Student: How does a binder hold a surface where aromatic and aliphatic side chains lie among charged ones, many of them acidic? The target is a GyrI-like domain-containing protein from Variovorax, and the binder is a nanobody.

Target: MTPHLERLDSFYISGLTEQTCIAAERDPASARVEQLWLRFFEEDAYERPQRTPDPRLFGVYTRRGAAGPGSFEVTAGVAVHEGTPLVQVEGGEYLVFSGRGPMPALVHALWQEADAYFERHPELRRRFRSDFEAYSGPEQVALHIGVERAPVAV

Starting binder: QVQLVESGGGLVQPGGSLRLSCAASGFTDRSFVMAWFRQAPGKEREGVSWLYLFRGSTTYVDSVKDRFTISRHNANNTVYLQMNMLKPEDTAIYYCAAKVLEGGPTDNPGKYYWGQGTQVTVSS

Folding the sequences together gives this model.
């Protein structure tokens, strides 16, 4: 599937946050992302007083608080009104990879597709501030990868 | 309108199997948790199994682990509970339950929608 370019305003996500790294996520015994989502559901962490009308669930990936090489922060959360943020997703341009299919295989495949796409398109620059998964249904997710190539006017 | 309709209950001998079905309507693209609960006579309703649809994760109460399996058939929006090695203590009314994406202020947090229940009786 060919990704599409989207321009977004900034928004805020509130939820549960975990620090992890690429090496830990390779091993199911040390992987933290799936445990974060289990905790998110078990604690009803989607229930937020400041939620916006956006019904989606979000997995937000940042390098804030990174403890070393390959480290990143992941937040499982919902969109909330400005002024009560735990994590800001910056406004800007995003390449969006979306699909339908069974979870979690679908979201893993979209990350692989995105990686392959950027390898084939070295002219595209990732922003590396916030990347996120937006879940809109049991078989629907859109992976948003921040990019710096945002021609605004000619 | 969200509606959940259970079926597949009945009388079974100890050690037997049943498969419960839950047909869901009114929220096929908004469901994010599907669950089975049960209520035995004189007891409070308890959670049995959960399917967290957006991640595909499942969890089970310890008393049914390795005996019960929750699953979903995406094409017909039906959730199943396969119950194997049934015991008399599994006798209960089984309820299908769901949480849906609602968005907005949490004055009405993501509560469960409930089916009417289906009776499962395990006896000799």
């Amino acid at each position: 599937m060919t990704p599409h370019l989207e321009r977004l305003d900034s928004f805020y996500i509130s939820g549960l946050t975990e620090q992890t790294c690429i090496a830990a996520e390779r091993d199911p015994a040390s992987a933290r992302v799936e445990q974060l989502w289990l905790r998110f559901f078990e604690e009803d962490a989607y229930e937020r007083p400041q939620r916006t009308p956006d019904p989606r669930l979000f997995g937000v990936y940042t390098r804030r608080g990174a403890a070393g090489p390959g480290s990143f922060e992941v937040t499982a959360g919902v969109a909330v009104h400005e002024g009560t943020p735990l994590v800001q997703v910056e406004g800007g341009e995003y390449l969006v990879f979306s699909g339908r299919g069974p979870m979690p295989a679908l979201v893993h495949a979209l990350w692989q597709e995105a990686d392959a796409y950027f390898e084939r398109h070295p002219e595209l620059r990732r922003r590396f501030r916030s990347d996120f998964e937006a879940y809109s249904g049991p078989e629907q997710v859109a992976l948003h990868i921040g990019v710096e190539r945002a021609p605004v006017a000619v | 309108q969200v509606q959940l309709v259970e079926s597949g209950g009945g009388l079974v001998q100890p050690g037997g199997s049943l498969r419960l079905s839950c047909a869901a309507s009114g929220f096929t693209d908004r469901s994010f948790v599907m669950a089975w609960f049960r209520q035995a006579p004189g007891k409070e309703r308890e959670g049995v199994s959960w399917l967290y649809l957006f991640r595909g994760s499942t969890t089970y109460v310890d008393s049914v682990k390795d005996r019960f399996t929750i699953s979903r058939h995406n094409a017909n929006n039906t959730v199943y509970l396969q119950m194997n090695m049934l015991k008399p203590e599994d006798t209960a009314i089984y309820y299908c339950a769901a949480k849906v994406l609602e968005g907005g202020p949490t004055d009405n947090p993501g509560k469960y929608y409930w089916g009417q229940g289906t009776q499962v009786t395990v006896s000799s």

Tutor: It has to cover the greasy patches while giving nearby charges polar partners. Every structure and binding effect here is computed, not measured. Numbering runs sequentially along each chain, without an antibody scheme, and the parent sequence means the best design so far.

Student: Would you expect Y to F at position 52, with L to Y at position 53, to destabilise the complex?

Tutor: Yes, it is likely destabilised, and greatly. In the parent's CDR2, Y52 rests against target L38 and F41, and L53 against target P138. The variant cannot be placed reliably, so its contacts explain nothing, and neither swap can be blamed alone.

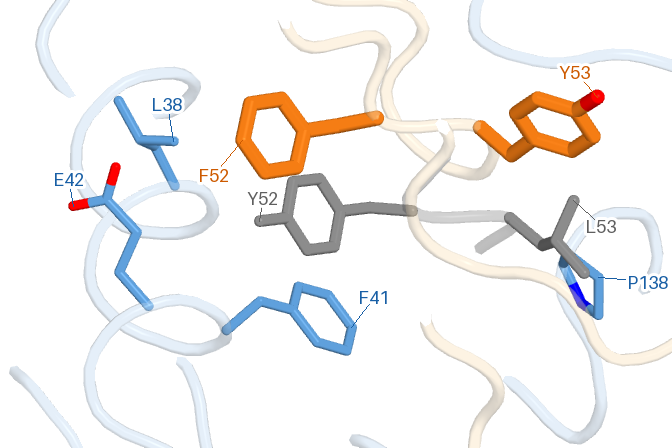
Y to F at position 52 and L to Y at position 53, with old side chains gray, new ones orange, and target L38, F41, E42 and P138 blue. These views use one predicted model apiece and draw its polar contacts as dashes; the description keeps to bonds found in a majority of the models.

Student: Summarise the binding consequence of F to P at position 54.

Tutor: Sharply reduced predicted binding. This CDR2 phenylalanine lies against target Y135 and P138, while the variant has no trustworthy docked position. Proline removes the aromatic ring and constrains the backbone, and either could matter.

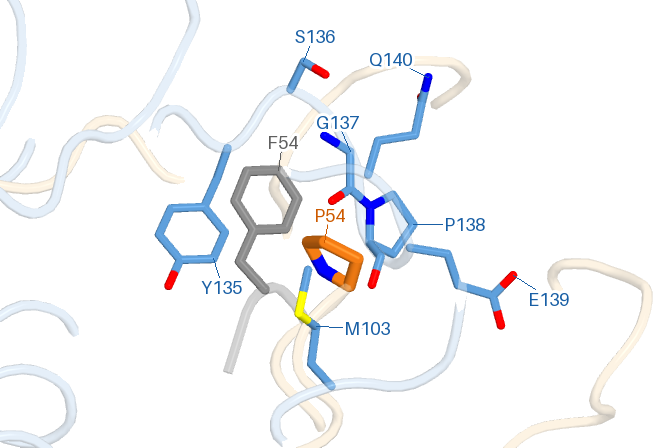
F to P at position 54, overlaid on the parent's pose, near target M103 and Y135 through Q140.

Student: How would you describe the impact of T to S at position 106 plus G to S at position 110?

Tutor: Positive, most likely, and both CDR3 swaps enter the parent sequence. Position 106 has no lasting target contact either way. G110 only grazes target Y46 and E47, whereas S110 hydrogen-bonds to E47, including through backbone. Elsewhere, binder T59 gains target L38, while binder D29 loses its salt bridge to target R100, and binder V33 and K99 lose packing against target F41 and Y46 respectively. The new hydrogen bonds are a plausible cause, but neither swap is tested alone.

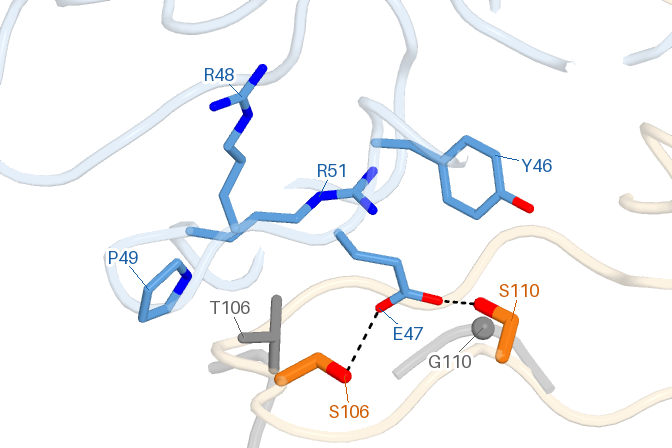
T to S at position 106 and G to S at position 110, with target Y46, E47, R48, P49 and R51.

Student: Does L to V at position 53 cost us anything?

Tutor: Yes, a great deal of predicted binding. Valine still meets target P138, as leucine does, so the contacts don't explain the loss. Its shorter, beta-branched shape may fit this loop less well.

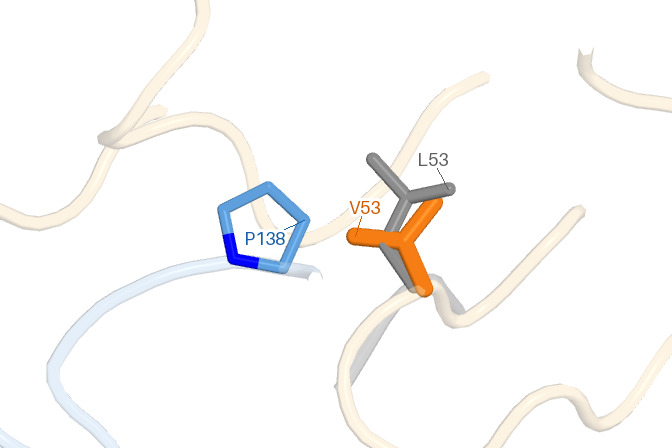
L to V at position 53, beside target P138.

Student: With P to F at position 105, would the binder lose grip?

Tutor: Yes, its grip is expected to loosen. This CDR3 proline brushes target P49 and R51, and phenylalanine merely brushes R48 and P49, while binder L101 loses its packing against target P55. Perhaps the loop gives up proline's rigidity without burying the new ring.

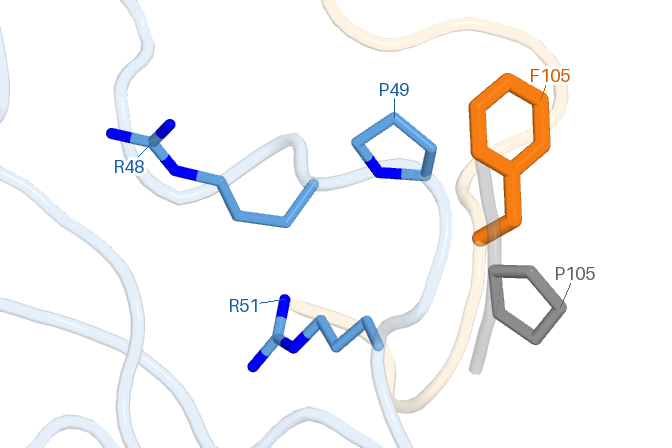
P to F at position 105, with target R48, P49 and R51.

Student: How would binding shift with L to I at position 53?

Tutor: It would likely weaken. Both isomers sit against target P138, but binder T59 loses contact with target L38. Their size and greasiness are alike, which suggests that branching matters in this parent.

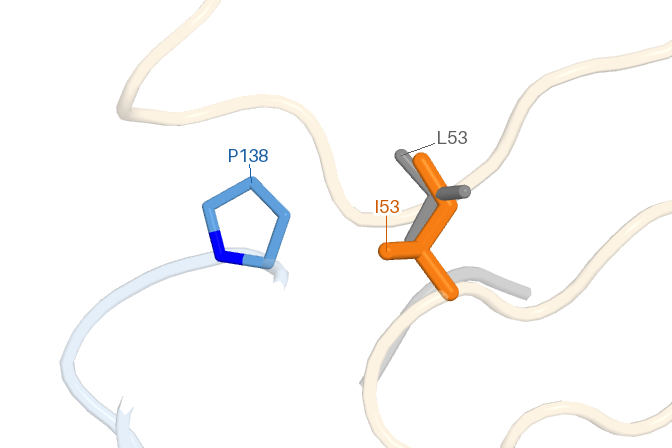
L to I at position 53, beside target P138.

Student: Would you expect S to L at position 31 to destabilise the complex?

Tutor: No, it is likely stabilised, and L31 is carried forward. Either CDR1 residue only skims target P138, but binder F54 gains packing against target S136, and binder R55 against target F41. The benefit may be indirect, with a larger nonpolar residue settling the neighbouring loop.

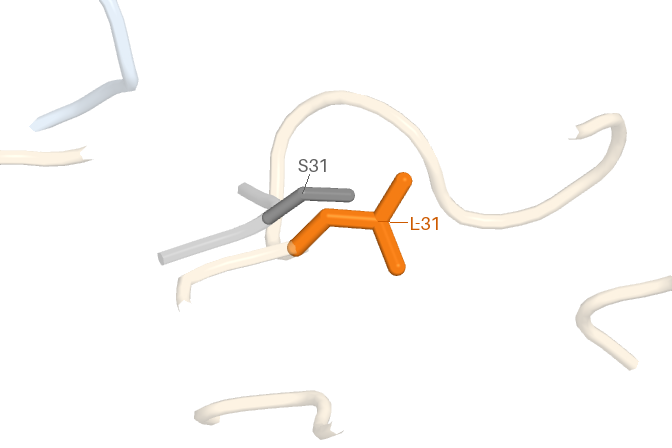
S to L at position 31, with no target residue near enough to draw.

Student: What is the binding consequence of L to I at position 31?

Tutor: Enhanced binding is predicted, so I31 joins the parent sequence. It has the same glancing contact with target P138, and nothing else changes, so the contacts leave this gain unexplained.

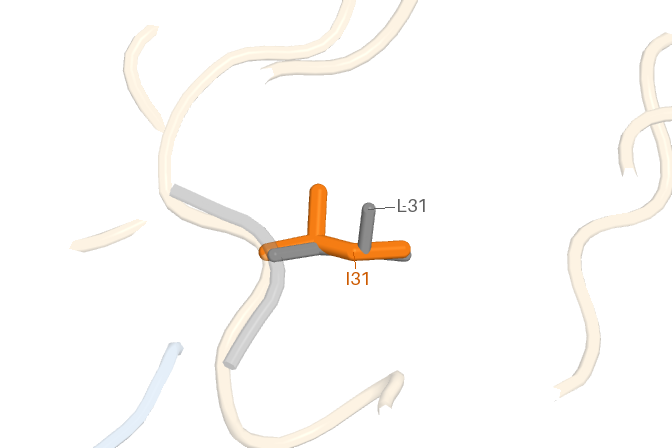
L to I at position 31, with no target residue within drawing range.

Student: How would you describe the impact of L to Y at position 53 alone?

Tutor: Strongly negative, most likely. Tyrosine still reaches target P138, but binder F54 trades target S136 for F41, and binder R55 loses packing against target F41 and Y135. A new backbone hydrogen bond between binder E102 and target R51 evidently doesn't compensate. The bulky ring may displace its CDR2 neighbours.

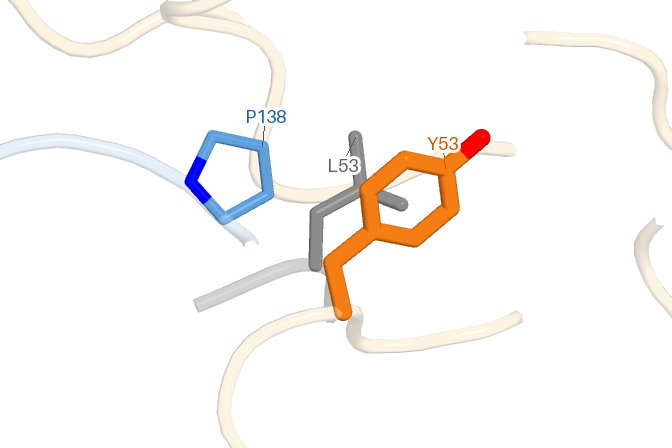
L to Y at position 53, beside target P138.

Student: Does G to S at position 104 cost us anything?

Tutor: Yes, modelled binding falls steeply. G104 in CDR3 makes a backbone-to-backbone hydrogen bond with target T52, whereas serine only grazes target R51. Binder D107 loses its salt bridge to R51, and binder N74 its hydrogen bond and packing with target E139. The loop may need a backbone shape that glycine adopts most easily.

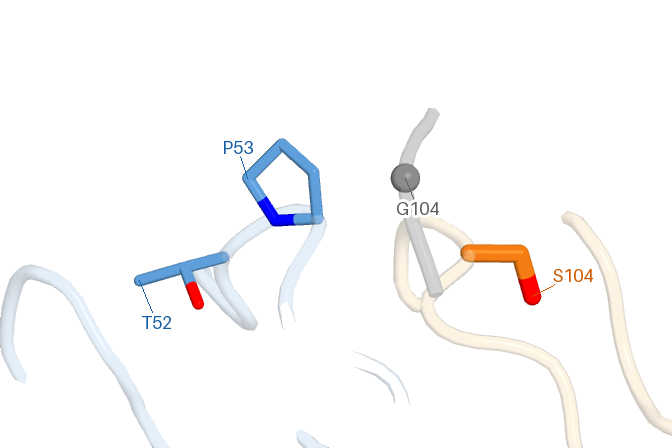
G to S at position 104, with target T52 and P53.

Student: Would a variant with S to R at position 57 and P to F at position 109 lose grip?

Tutor: Yes, its predicted grip loosens greatly. In CDR2, S57 hydrogen-bonds to target E34; arginine, despite its complementary charge, leans on target L38 instead. In CDR3, P109 nestles against target Y46 and E47, while phenylalanine meets E47 and R51. Among other shifts, binder R55 loses its packing against target F41 and its salt bridge to target E133. The damage cannot be assigned to either swap.

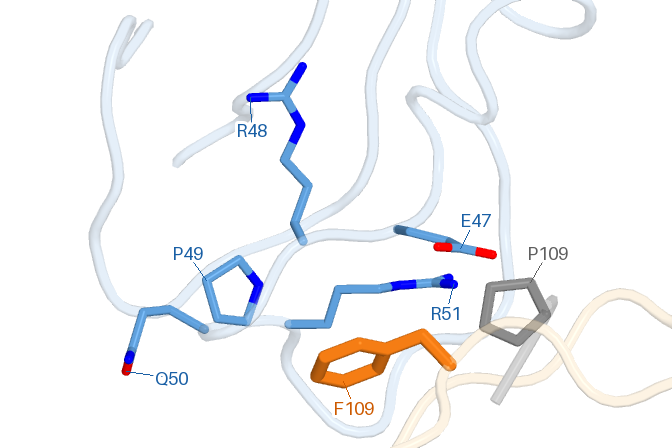
P to F at position 109, with the old binder overlaid on the new pose, near target E47 through R51.

Student: How would binding shift with G to W at position 104?

Tutor: It would probably weaken a great deal. Tryptophan lies against target R51 and T52, but the backbone hydrogen bond to T52 disappears, as does binder D107's salt bridge to R51. A small and a large side chain now fail similarly, which supports the case for glycine.

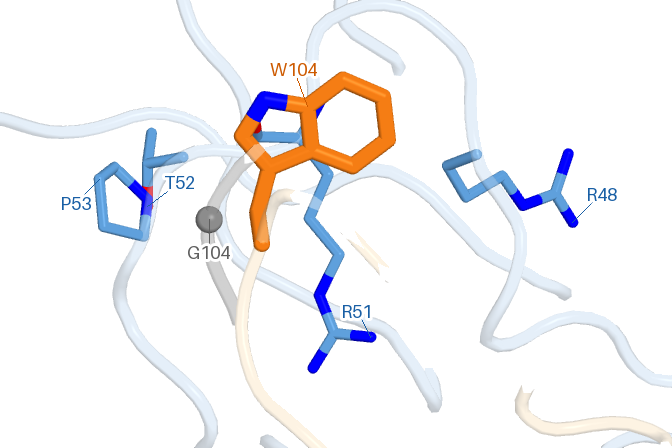
G to W at position 104, with target R48, R51, T52 and P53.

Student: Would you expect D to E at position 29 to destabilise the complex?

Tutor: Yes, it is likely much less stable. Both CDR1 acids only skim target S136, G137 and P138. However, binder S57 loses its hydrogen bond to target E34 and binder N74 its hold on target E139, although binder E102 gains a backbone hydrogen bond with target R51. Charge is conserved, so the extra length may disturb the fit indirectly.

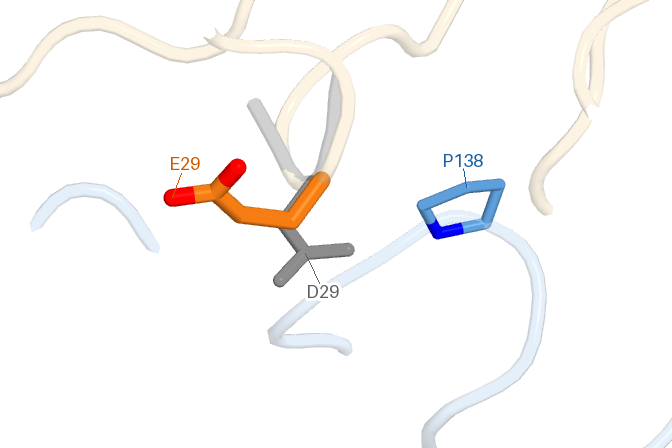
D to E at position 29, beside target P138.

Student: Summarise the binding consequence of F to W at position 54.

Tutor: Enhanced predicted binding, and W54 is kept. Both rings contact target L57 and the stretch from Y135 to P138, and the larger indole may cover that patch more fully. The gain comes even though binder L53 and N74 lose packing against target P138 and E139 respectively, and binder R55 loses its salt bridge to target E133.

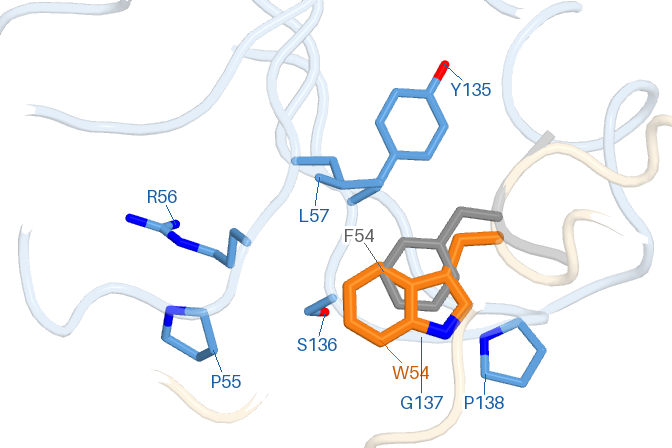
F to W at position 54, with target P55, R56, L57 and Y135 through P138.

Student: How would you describe the impact of L to I at position 53 in this parent?

Tutor: Negligible, most likely, so leucine stays. L53 now only brushes target P138; isoleucine restores closer contact, and binder N74 regains packing against target E139. The same swap is unfavourable in the earlier parent with S31 and F54, so its effect appears to depend on its surroundings.

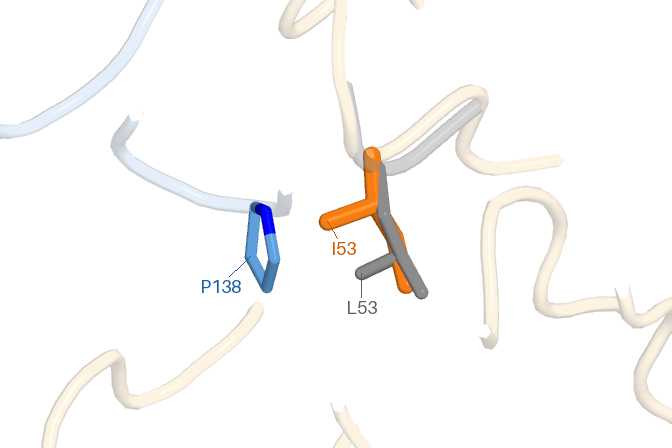
L to I at position 53, next to target P138.

Student: Does P to L at position 109 cost us anything?

Tutor: Yes, a large loss of binding is predicted. Proline touches both target Y46 and E47, while leucine keeps only E47. Binder L101 picks up Y46, but binder D107 loses its salt bridge to target R51. Proline's compact ring may both fit this spot and brace CDR3.

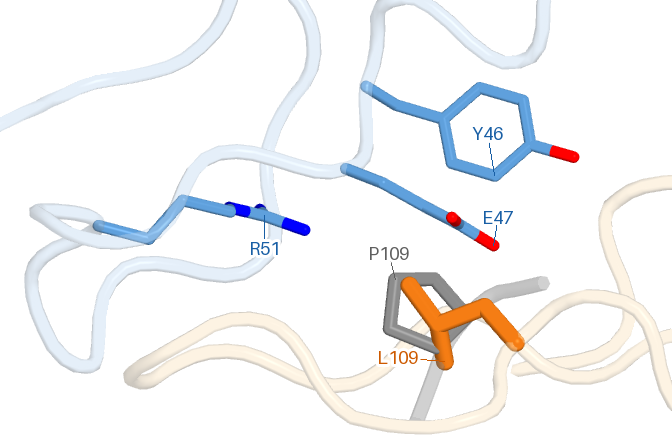
P to L at position 109, with target Y46, E47 and R51.

Student: Which design comes out best overall?

Tutor: The one carrying S to I at position 31, F to W at position 54, T to S at position 106 and G to S at position 110. It is predicted to bind far better than the start, with a confidently modelled interface.

Its sequence: QVQLVESGGGLVQPGGSLRLSCAASGFTDRIFVMAWFRQAPGKEREGVSWLYLWRGSTTYVDSVKDRFTISRHNANNTVYLQMNMLKPEDTAIYYCAAKVLEGGPSDNPSKYYWGQGTQVTVSS

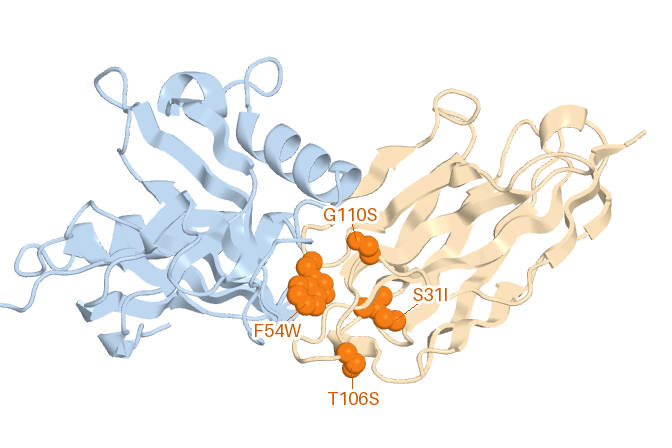
The whole final complex, with the target pale blue, the binder pale orange, and side chains that differ from the start as orange spheres.

Student: So what does this target want from a binder?

Tutor: The predictions favor aromatic cover for its nonpolar surface: binder W54 over target L57 and Y135 through P138, Y52 against target L38 and F41, and F32 against target F41 and Y46. Binder L101 adds aliphatic contact with target P55 and L57.

Around these, they favor complementary charges. Binder R55, K99 and framework R72 pair with target E34, D44 and E139 respectively, and binder D107 with target R51. Small polar side chains supply hydrogen bonds, from binder S57 to target E34 and binder S110 to target E47. Many of these roles rest on modelled contacts alone, without an isolated swap.

Within the binder, the predictions also favor isoleucine at 31, aspartate at 29, glycine at 104, prolines at 105 and 109, and leucine at 53, where isoleucine is tolerated in the final design. They argue against valine or tyrosine at 53, proline at 54, and adding bulk where CDR3 seems to rely on glycine or proline for its shape.